Biochemist: The target is Armadillo repeat-containing kinesin-like protein 2, from rosids.

Target sequence: MLMLLPDKLQTKLRSEGGIKALLGMARCGHPDVLSQVARGIANFAKCESRASTNGIKSGRSVLINDGALPWIVQNANNDSSPIRRHIELALCHLAQHEVNAKDMISGGALWELVRISRDCSREDIRSLARRTLNLSPIFRAEMRRLKDRSMI

Starting binder: MSKKDKKDKKDKEDKEFKNPEFKKMFERLIKLILRFIKVVKKRGISLSPEDYKKFLKILNWAMANEDKKDDDDDDDDLEELEELYEEIKKLFKK

A model of the two together, with the target as the first chain:
Amino acid sequence: MLMLLPDKLQTKLRSEGGIKALLGMARCGHPDVLSQVARGIANFAKCESRASTNGIKSGRSVLINDGALPWIVQNANNDSSPIRRHIELALCHLAQHEVNAKDMISGGALWELVRISRDCSREDIRSLARRTLNLSPIFRAEMRRLKDRSMI
Amino acid sequence: MSKKDKKDKKDKEDKEFKNPEFKKMFERLIKLILRFIKVVKKRGISLSPEDYKKFLKILNWAMANEDKKDDDDDDDDLEELEELYEEIKKLFKK
């Protein structure tokens, strides 16, 4: 039974420029606002990933298209634990979909995914990051390339 | 009591039907959220941090609850939804 609500919030949010609006609100700078923006980014990434897994969405992430990846990477080591956790979840959701891998590498997300796979306190997130890094041909190739150069 | 609102009905196991009043009001909230985003983008409105936080909490609640199943607590959920709707309306006051 197919059931997708045709006008889900995240679909309409994509079409109305909602991701760029979230990023704009983050410029307010207040920690509570930053935390809520990070939560919104993580929620969007989760819903987008679920739609992709279910075959409803294809193609590159709207978060990446709308320029969220630099902000996500910039906040991956934020001192605030709630912000950091939301960002870790967002990165893992994006990474599950191979179509995003090249953009994530170019945006500097690979190193953050490696760190998450080793250091995140939640075992489910660590396991997901590790499995994604091991199964993605694109991430694997890049990790191998970096390992060959790590003696520099 | 009966059944005033009627429905504390037996939640028998059938959650096959969704609460149509909740769904209808939820769709109204979504429309208002999206309209707020358009106004902020178009007019470049700068809100206080507290108002941004309120809006973002409502947006995040909506994203978490979009496919929420019907439960025994539908009346409480509908009341909460109506309160969130009214809070967003206040944010349009500029």

All structures and outcomes here are model predictions, untested by experiment.

Is the binder's L56I/E87I variant expected to keep, gain or lose binding?

Structural biologist: It is likely to lose a great deal. Binder L56 rests against target M25, Q36 and V37, while binder E87, in helix 3, has no lasting contact. The variant cannot be placed reliably on the target, so neither change can be singled out.

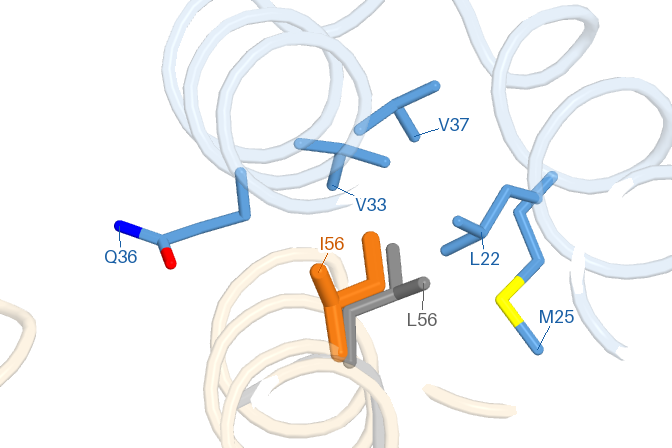
L56I is shown with the old side chain gray, the new one orange, and target residues including M25, Q36 and V37 blue. These views use one predicted model apiece and draw its polar contacts as dashes; a bond that most other predictions lack is treated as absent in the text.

Biochemist: What does N60D/E66Q do to complex formation?

Structural biologist: It is predicted to be disfavoured. In binder helix 2, D60 gains a salt bridge to target R39 but loses asparagine's hydrogen bonds to Q36 and G40, plausibly because aspartate cannot donate them. Binder Q66 keeps a hydrogen bond to target L9's backbone and adds one to Q10, but stops packing against K8 and L9.

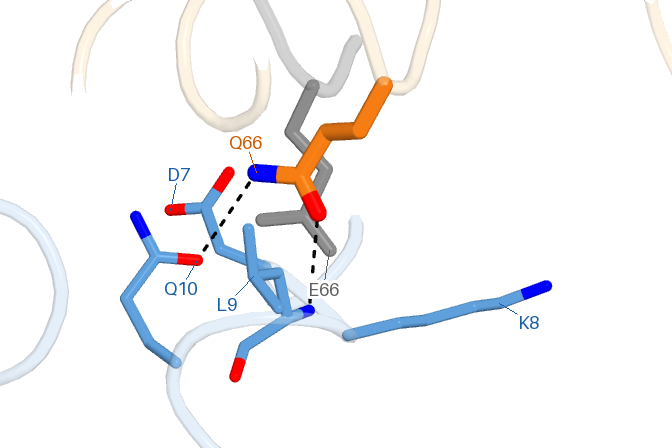
E66Q is shown beside target K8, L9 and Q10.

Biochemist: Would Y52E/K53L compromise the binder's hold?

Structural biologist: Yes, it likely would. Binder Y52 covers target M25, C28 and V33, whereas glutamate reaches only M25, and its charge probably suits that nonpolar patch poorly. Binder L53 touches target D32, V33 and Q36 but cannot form lysine's salt bridge to D32.

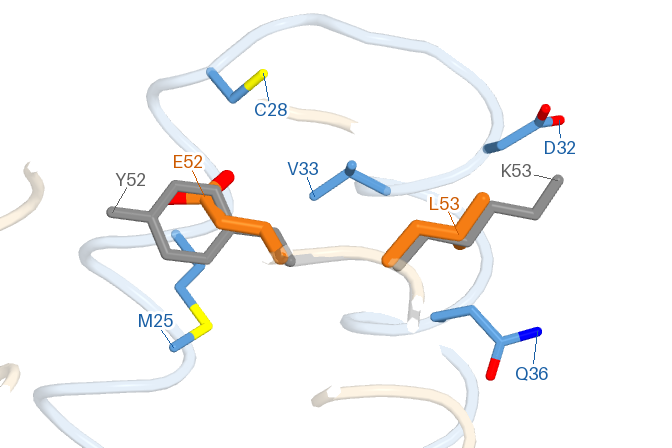
Y52E/K53L appears with target M25, C28, D32 and V33.

Biochemist: If L34K/K41H were made, would binding suffer?

Structural biologist: Yes, predicted binding suffers badly. In binder helix 1, L34 lies against target K12, L13 and E16, and binder K41 hydrogen-bonds to that glutamate's backbone. No dependable arrangement emerges for the variant; burying a charge or shortening the donor could be responsible.

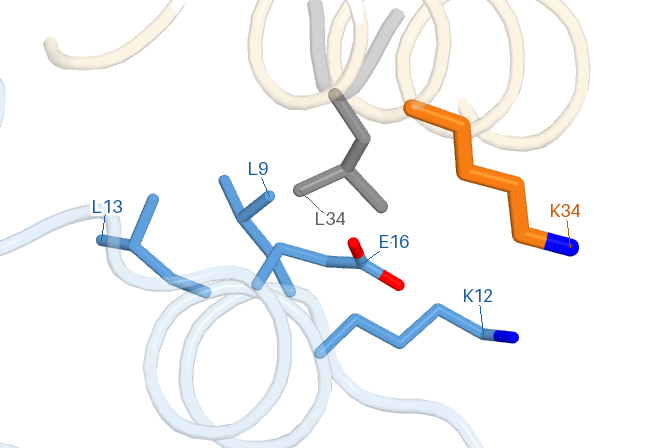
L34K is overlaid on the earlier design's pose, near target K12, L13 and E16.

Biochemist: With F55M/D67A, would the binder hold on more firmly?

Structural biologist: No, far less firmly, by prediction. Binder F55 leans on target M25, and binder D67 pairs with target K8. The pair removes both an aromatic ring and a charge, but the variant's placement is too uncertain to show which matters.

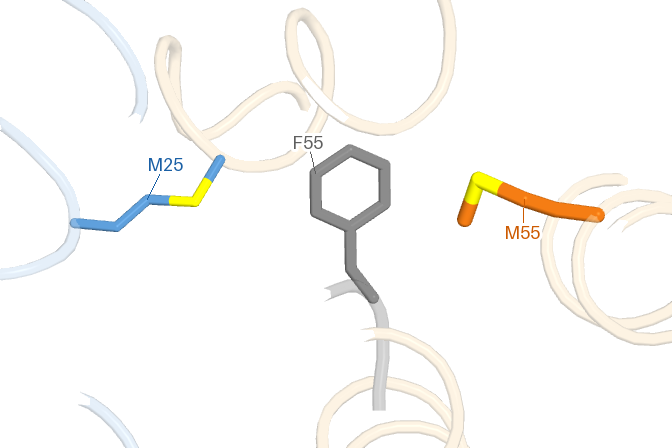
F55M is superimposed on the earlier design's pose beside target M25.

Biochemist: Should I expect I30L/L56S to keep, gain or lose binding?

Structural biologist: Expect a large loss, with no trustworthy bound arrangement. In the incumbent, still the starting design, I30 touches target L9, and binder L56 meets target M25, Q36 and V37. Small, polar serine may leave that surface poorly covered, though its effect isn't isolated.

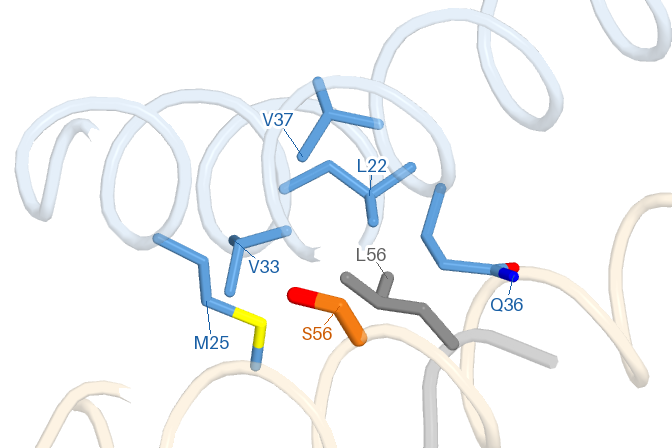
L56S is drawn among target M25, Q36 and V37.

Biochemist: What is the prediction for complex formation with R28E/K53A?

Structural biologist: It is predicted to be strongly disfavoured. Binder R28 has no consistent target partner, while alanine removes the charge binder K53 offers target D32. Losing that salt bridge may contribute, but without a reliable complex the contacts cannot explain so large a drop.

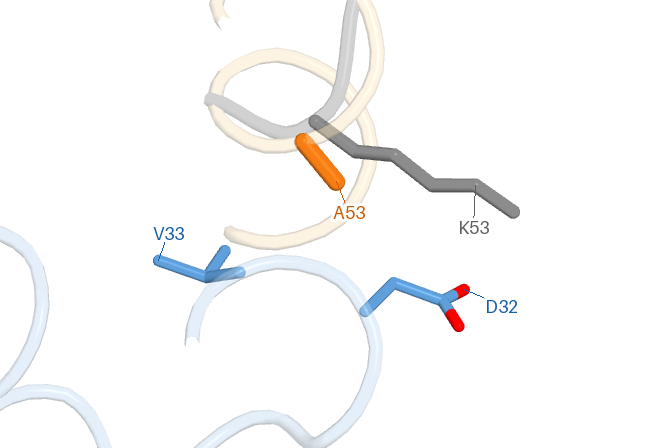
K53A is shown near target D32 and V33.

Biochemist: Is Y52L/K69T likely to compromise the hold?

Structural biologist: Unlikely; it is predicted to tighten, and this design becomes the incumbent. Binder L52 retains tyrosine's contacts with target M25, C28 and V33, and binder K41 now also packs against target E16. Binder position 69 stays off the interface. A compact hydrophobic side chain may fit the patch better, although the two changes share the credit.

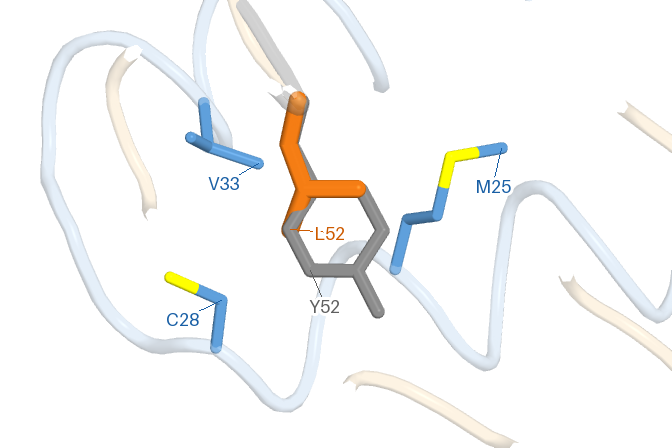
Y52L appears beside target M25, C28 and V33.

Biochemist: If I37L/A64E were added, would binding suffer?

Structural biologist: No, predicted binding actually improves, and both changes join the incumbent. Binder residue 37 shifts from target L13 and A21 to E16 and G18. Where alanine had no stable contact, binder E64 forms a salt bridge with target R39 and a hydrogen bond with N43. Glutamate's reach and charge plausibly suit that polar pair, though the leucine may contribute too.

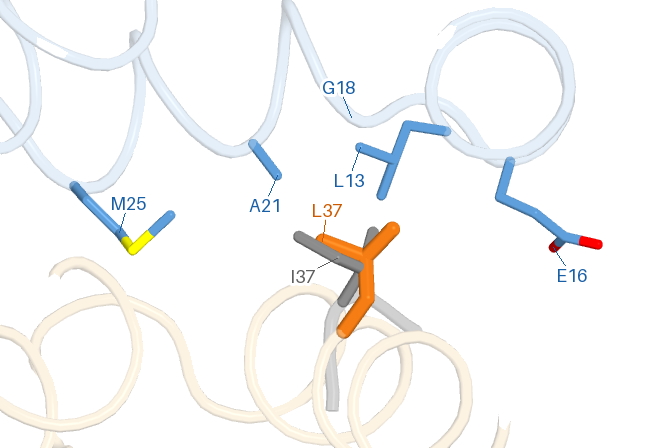
I37L is drawn with target L13, E16, G18 and A21.

Biochemist: Would V40A/D70M give a firmer grip?

Structural biologist: No, the modelled grip is weaker. Binder V40 touches target M25, which alanine seems too short to reach, and binder I45 also lets go of target R27 and C28. Binder residue 70, previously uninvolved, only grazes target M1 as methionine.

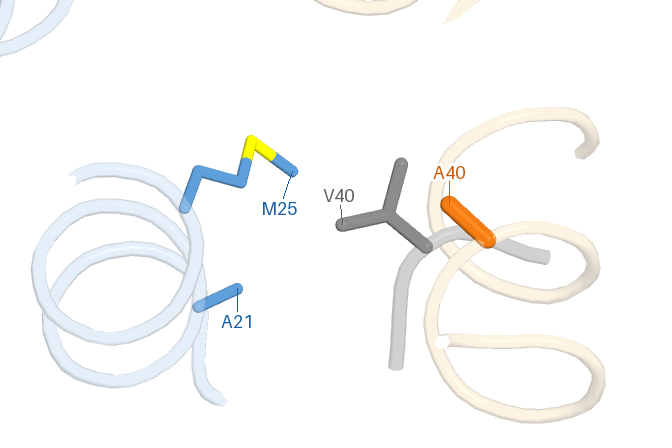
V40A is shown near target A21 and M25.

Biochemist: Is I30M/N65V expected to keep, gain or lose binding?

Structural biologist: It is likely to keep it, so the incumbent stays. Binder M30 retains target L9 and adds K8, while binder V65 finds a new contact at target P6. However, binder E66 loses its hydrogen bonds to the target backbone, so gains and losses may cancel.

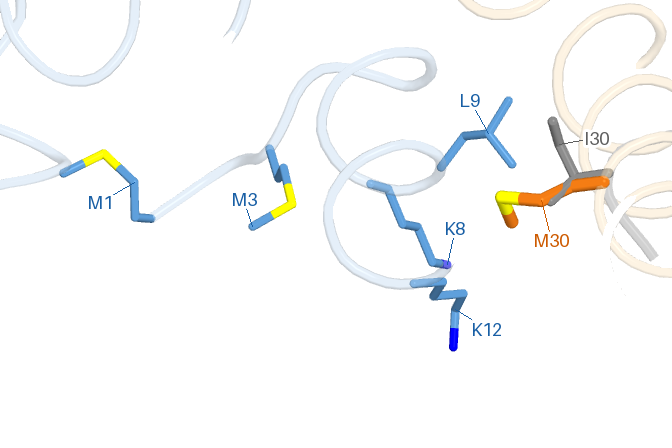
I30M appears with target K8, L9 and K12.

Biochemist: How would I30M/K57E affect complex formation?

Structural biologist: It is predicted to be essentially unaffected, and neither change is kept. Binder M30 again touches target L9, now with K12. Binder residue 57 lies against target Q36 as lysine or glutamate, suggesting that this contact depends little on charge.

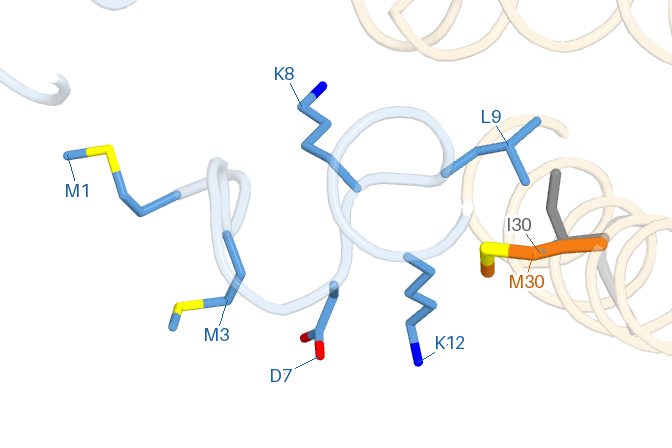
I30M is drawn near target D7, K8, L9 and K12.

Biochemist: Would L37A/E66A compromise the hold?

Structural biologist: Yes, the predicted loss is severe. Binder A37 loses leucine's contacts with target E16 and G18. Binder E66 lies along target D7, K8 and L9, hydrogen-bonding to the backbone of the latter two, whereas alanine touches only P6. Trimming both side chains probably loosens two separate parts of the interface.

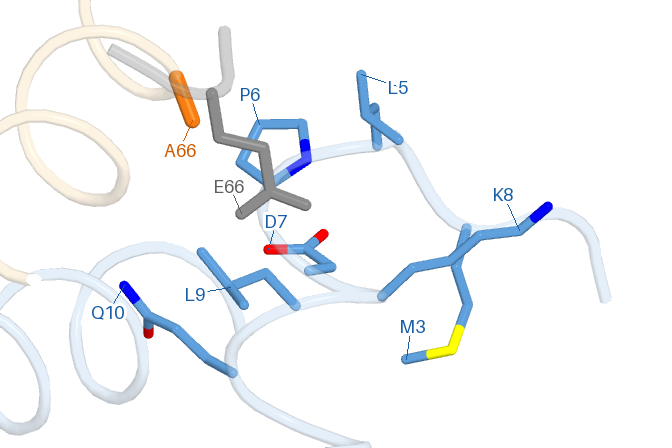
E66A is shown alongside target P6, D7, K8 and L9.

Biochemist: If I30L/L37K were made, would binding suffer?

Structural biologist: Yes, it is expected to suffer greatly. Binder L30 keeps target L9 and adds K12. Binder K37 trades leucine's packing for a salt bridge and backbone hydrogen bond with target E16, while binder K41 loses its own bond there and binder V40 leaves target M25. The new charge pair may displace more than it supplies.

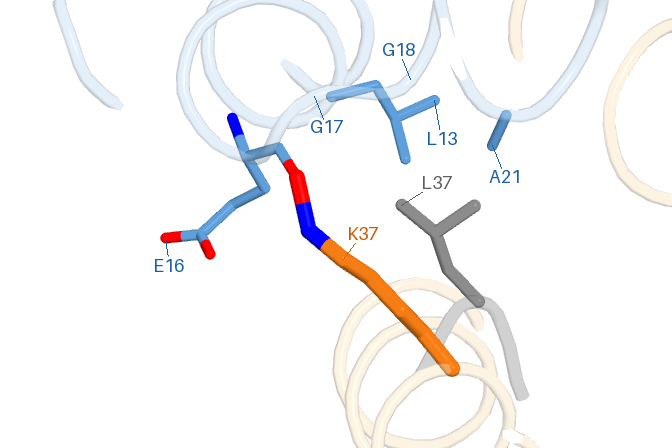
L37K appears among target L13, E16, G18 and A21.

Biochemist: With E27D/L56I, would the binder hold on more firmly?

Structural biologist: No, it is predicted to hold about as firmly as before, so the incumbent stays. Binder position 27 has no lasting contact either way, and binder I56 keeps target M25 and Q36 while adding L22. Since isoleucine is tolerated here, the earlier loss with L56I/E87I may reflect E87I or the different surrounding sequence.

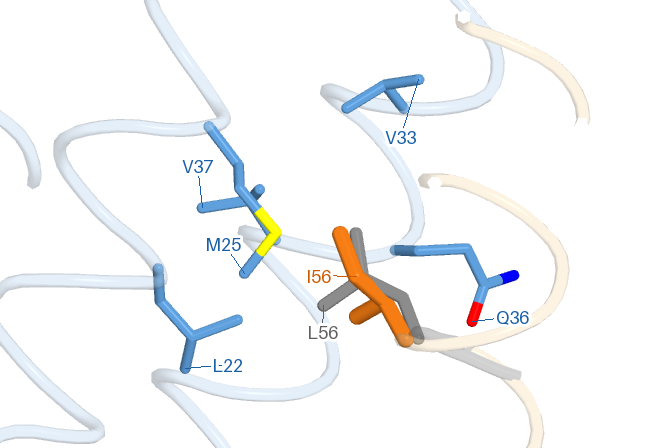
L56I is shown with target L22, M25 and Q36.

Biochemist: Is I45F/E64G expected to keep, gain or lose binding?

Structural biologist: It is expected to lose a great deal, and the binder shifts position. Its loop residue I45 rests on target R27 and C28, whereas phenylalanine finds no lasting partner. Binder G64 gives up glutamate's links to target R39 and N43, and flexible glycine may also destabilise binder helix 2.

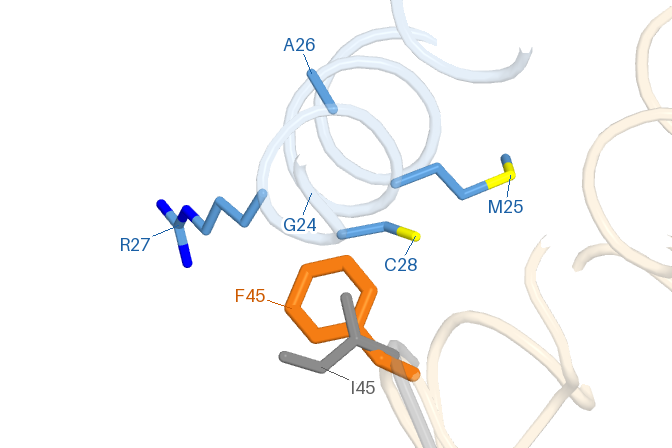
I45F is drawn near target G24, R27 and C28.

Biochemist: What would E27D/I45D do to complex formation?

Structural biologist: It is predicted to be about unchanged, and the incumbent stays. Binder residue 27 remains off the interface, and binder D45 loses isoleucine's contacts with target R27 and C28. Those contacts therefore seem dispensable, which suggests that the drop with I45F/E64G comes from the glycine or from phenylalanine's bulk.

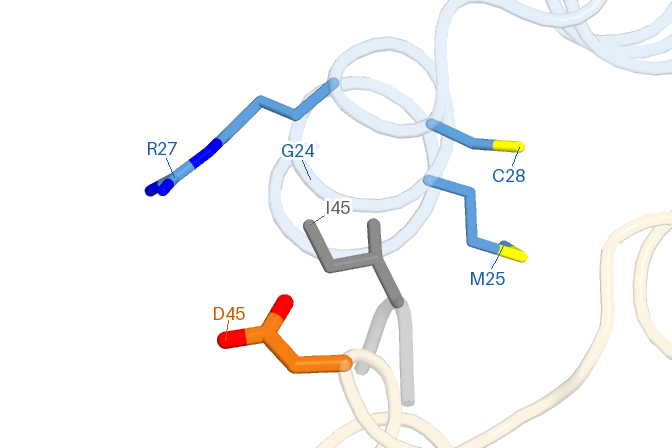
I45D appears near target G24, M25, R27 and C28.

Biochemist: Which design comes out best overall?

Structural biologist: The one carrying I37L/Y52L/A64E/K69T. It is predicted to bind far better than the starting design, and its interface is modelled with confidence.

Final binder: MSKKDKKDKKDKEDKEFKNPEFKKMFERLIKLILRFLKVVKKRGISLSPEDLKKFLKILNWAMENEDKTDDDDDDDDLEELEELYEEIKKLFKK

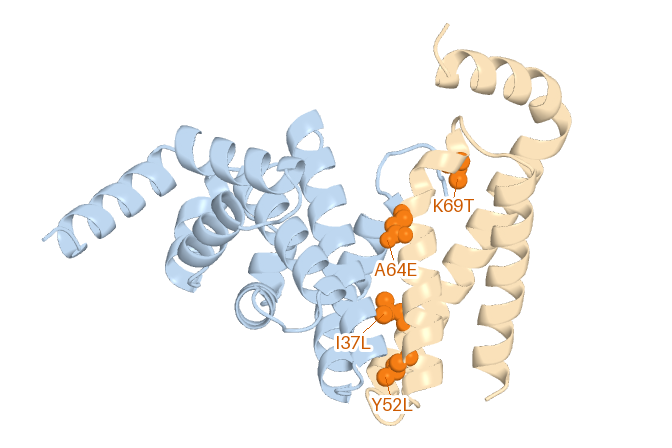
The whole final complex is shown with the target pale blue, the binder pale orange, and the side chains that differ from the start as orange spheres.

Biochemist: What does this target want from a binder?

Structural biologist: The predictions favour a hydrophobic face spread over two helices. Binder V40, L52, F55 and L56 gather around target M25, with leucine at 52 also covering target C28 and V33. Binder I30, L34, L37, L59 and M63 extend that face along the target helix from L9 to G18.

Around it, they favour well-placed polar side chains: lysine at binder 53 for target D32, glutamate at binder 64 for target R39 and N43, and asparagine at binder 60 for target Q36, G40 and N43. Binder K41 and E66 hydrogen-bond to the target backbone. There appears to be room for methionine at binder 30, aspartate at 45, isoleucine at 56 and glutamate at 57.

The predictions disfavour designs that put a charge at binder 34, 37 or 52, remove the lysine at 53, or cut 37, 40, 56, 64 or 66 down to a very small residue. Because every design pairs two changes, each of these single-position preferences remains an inference.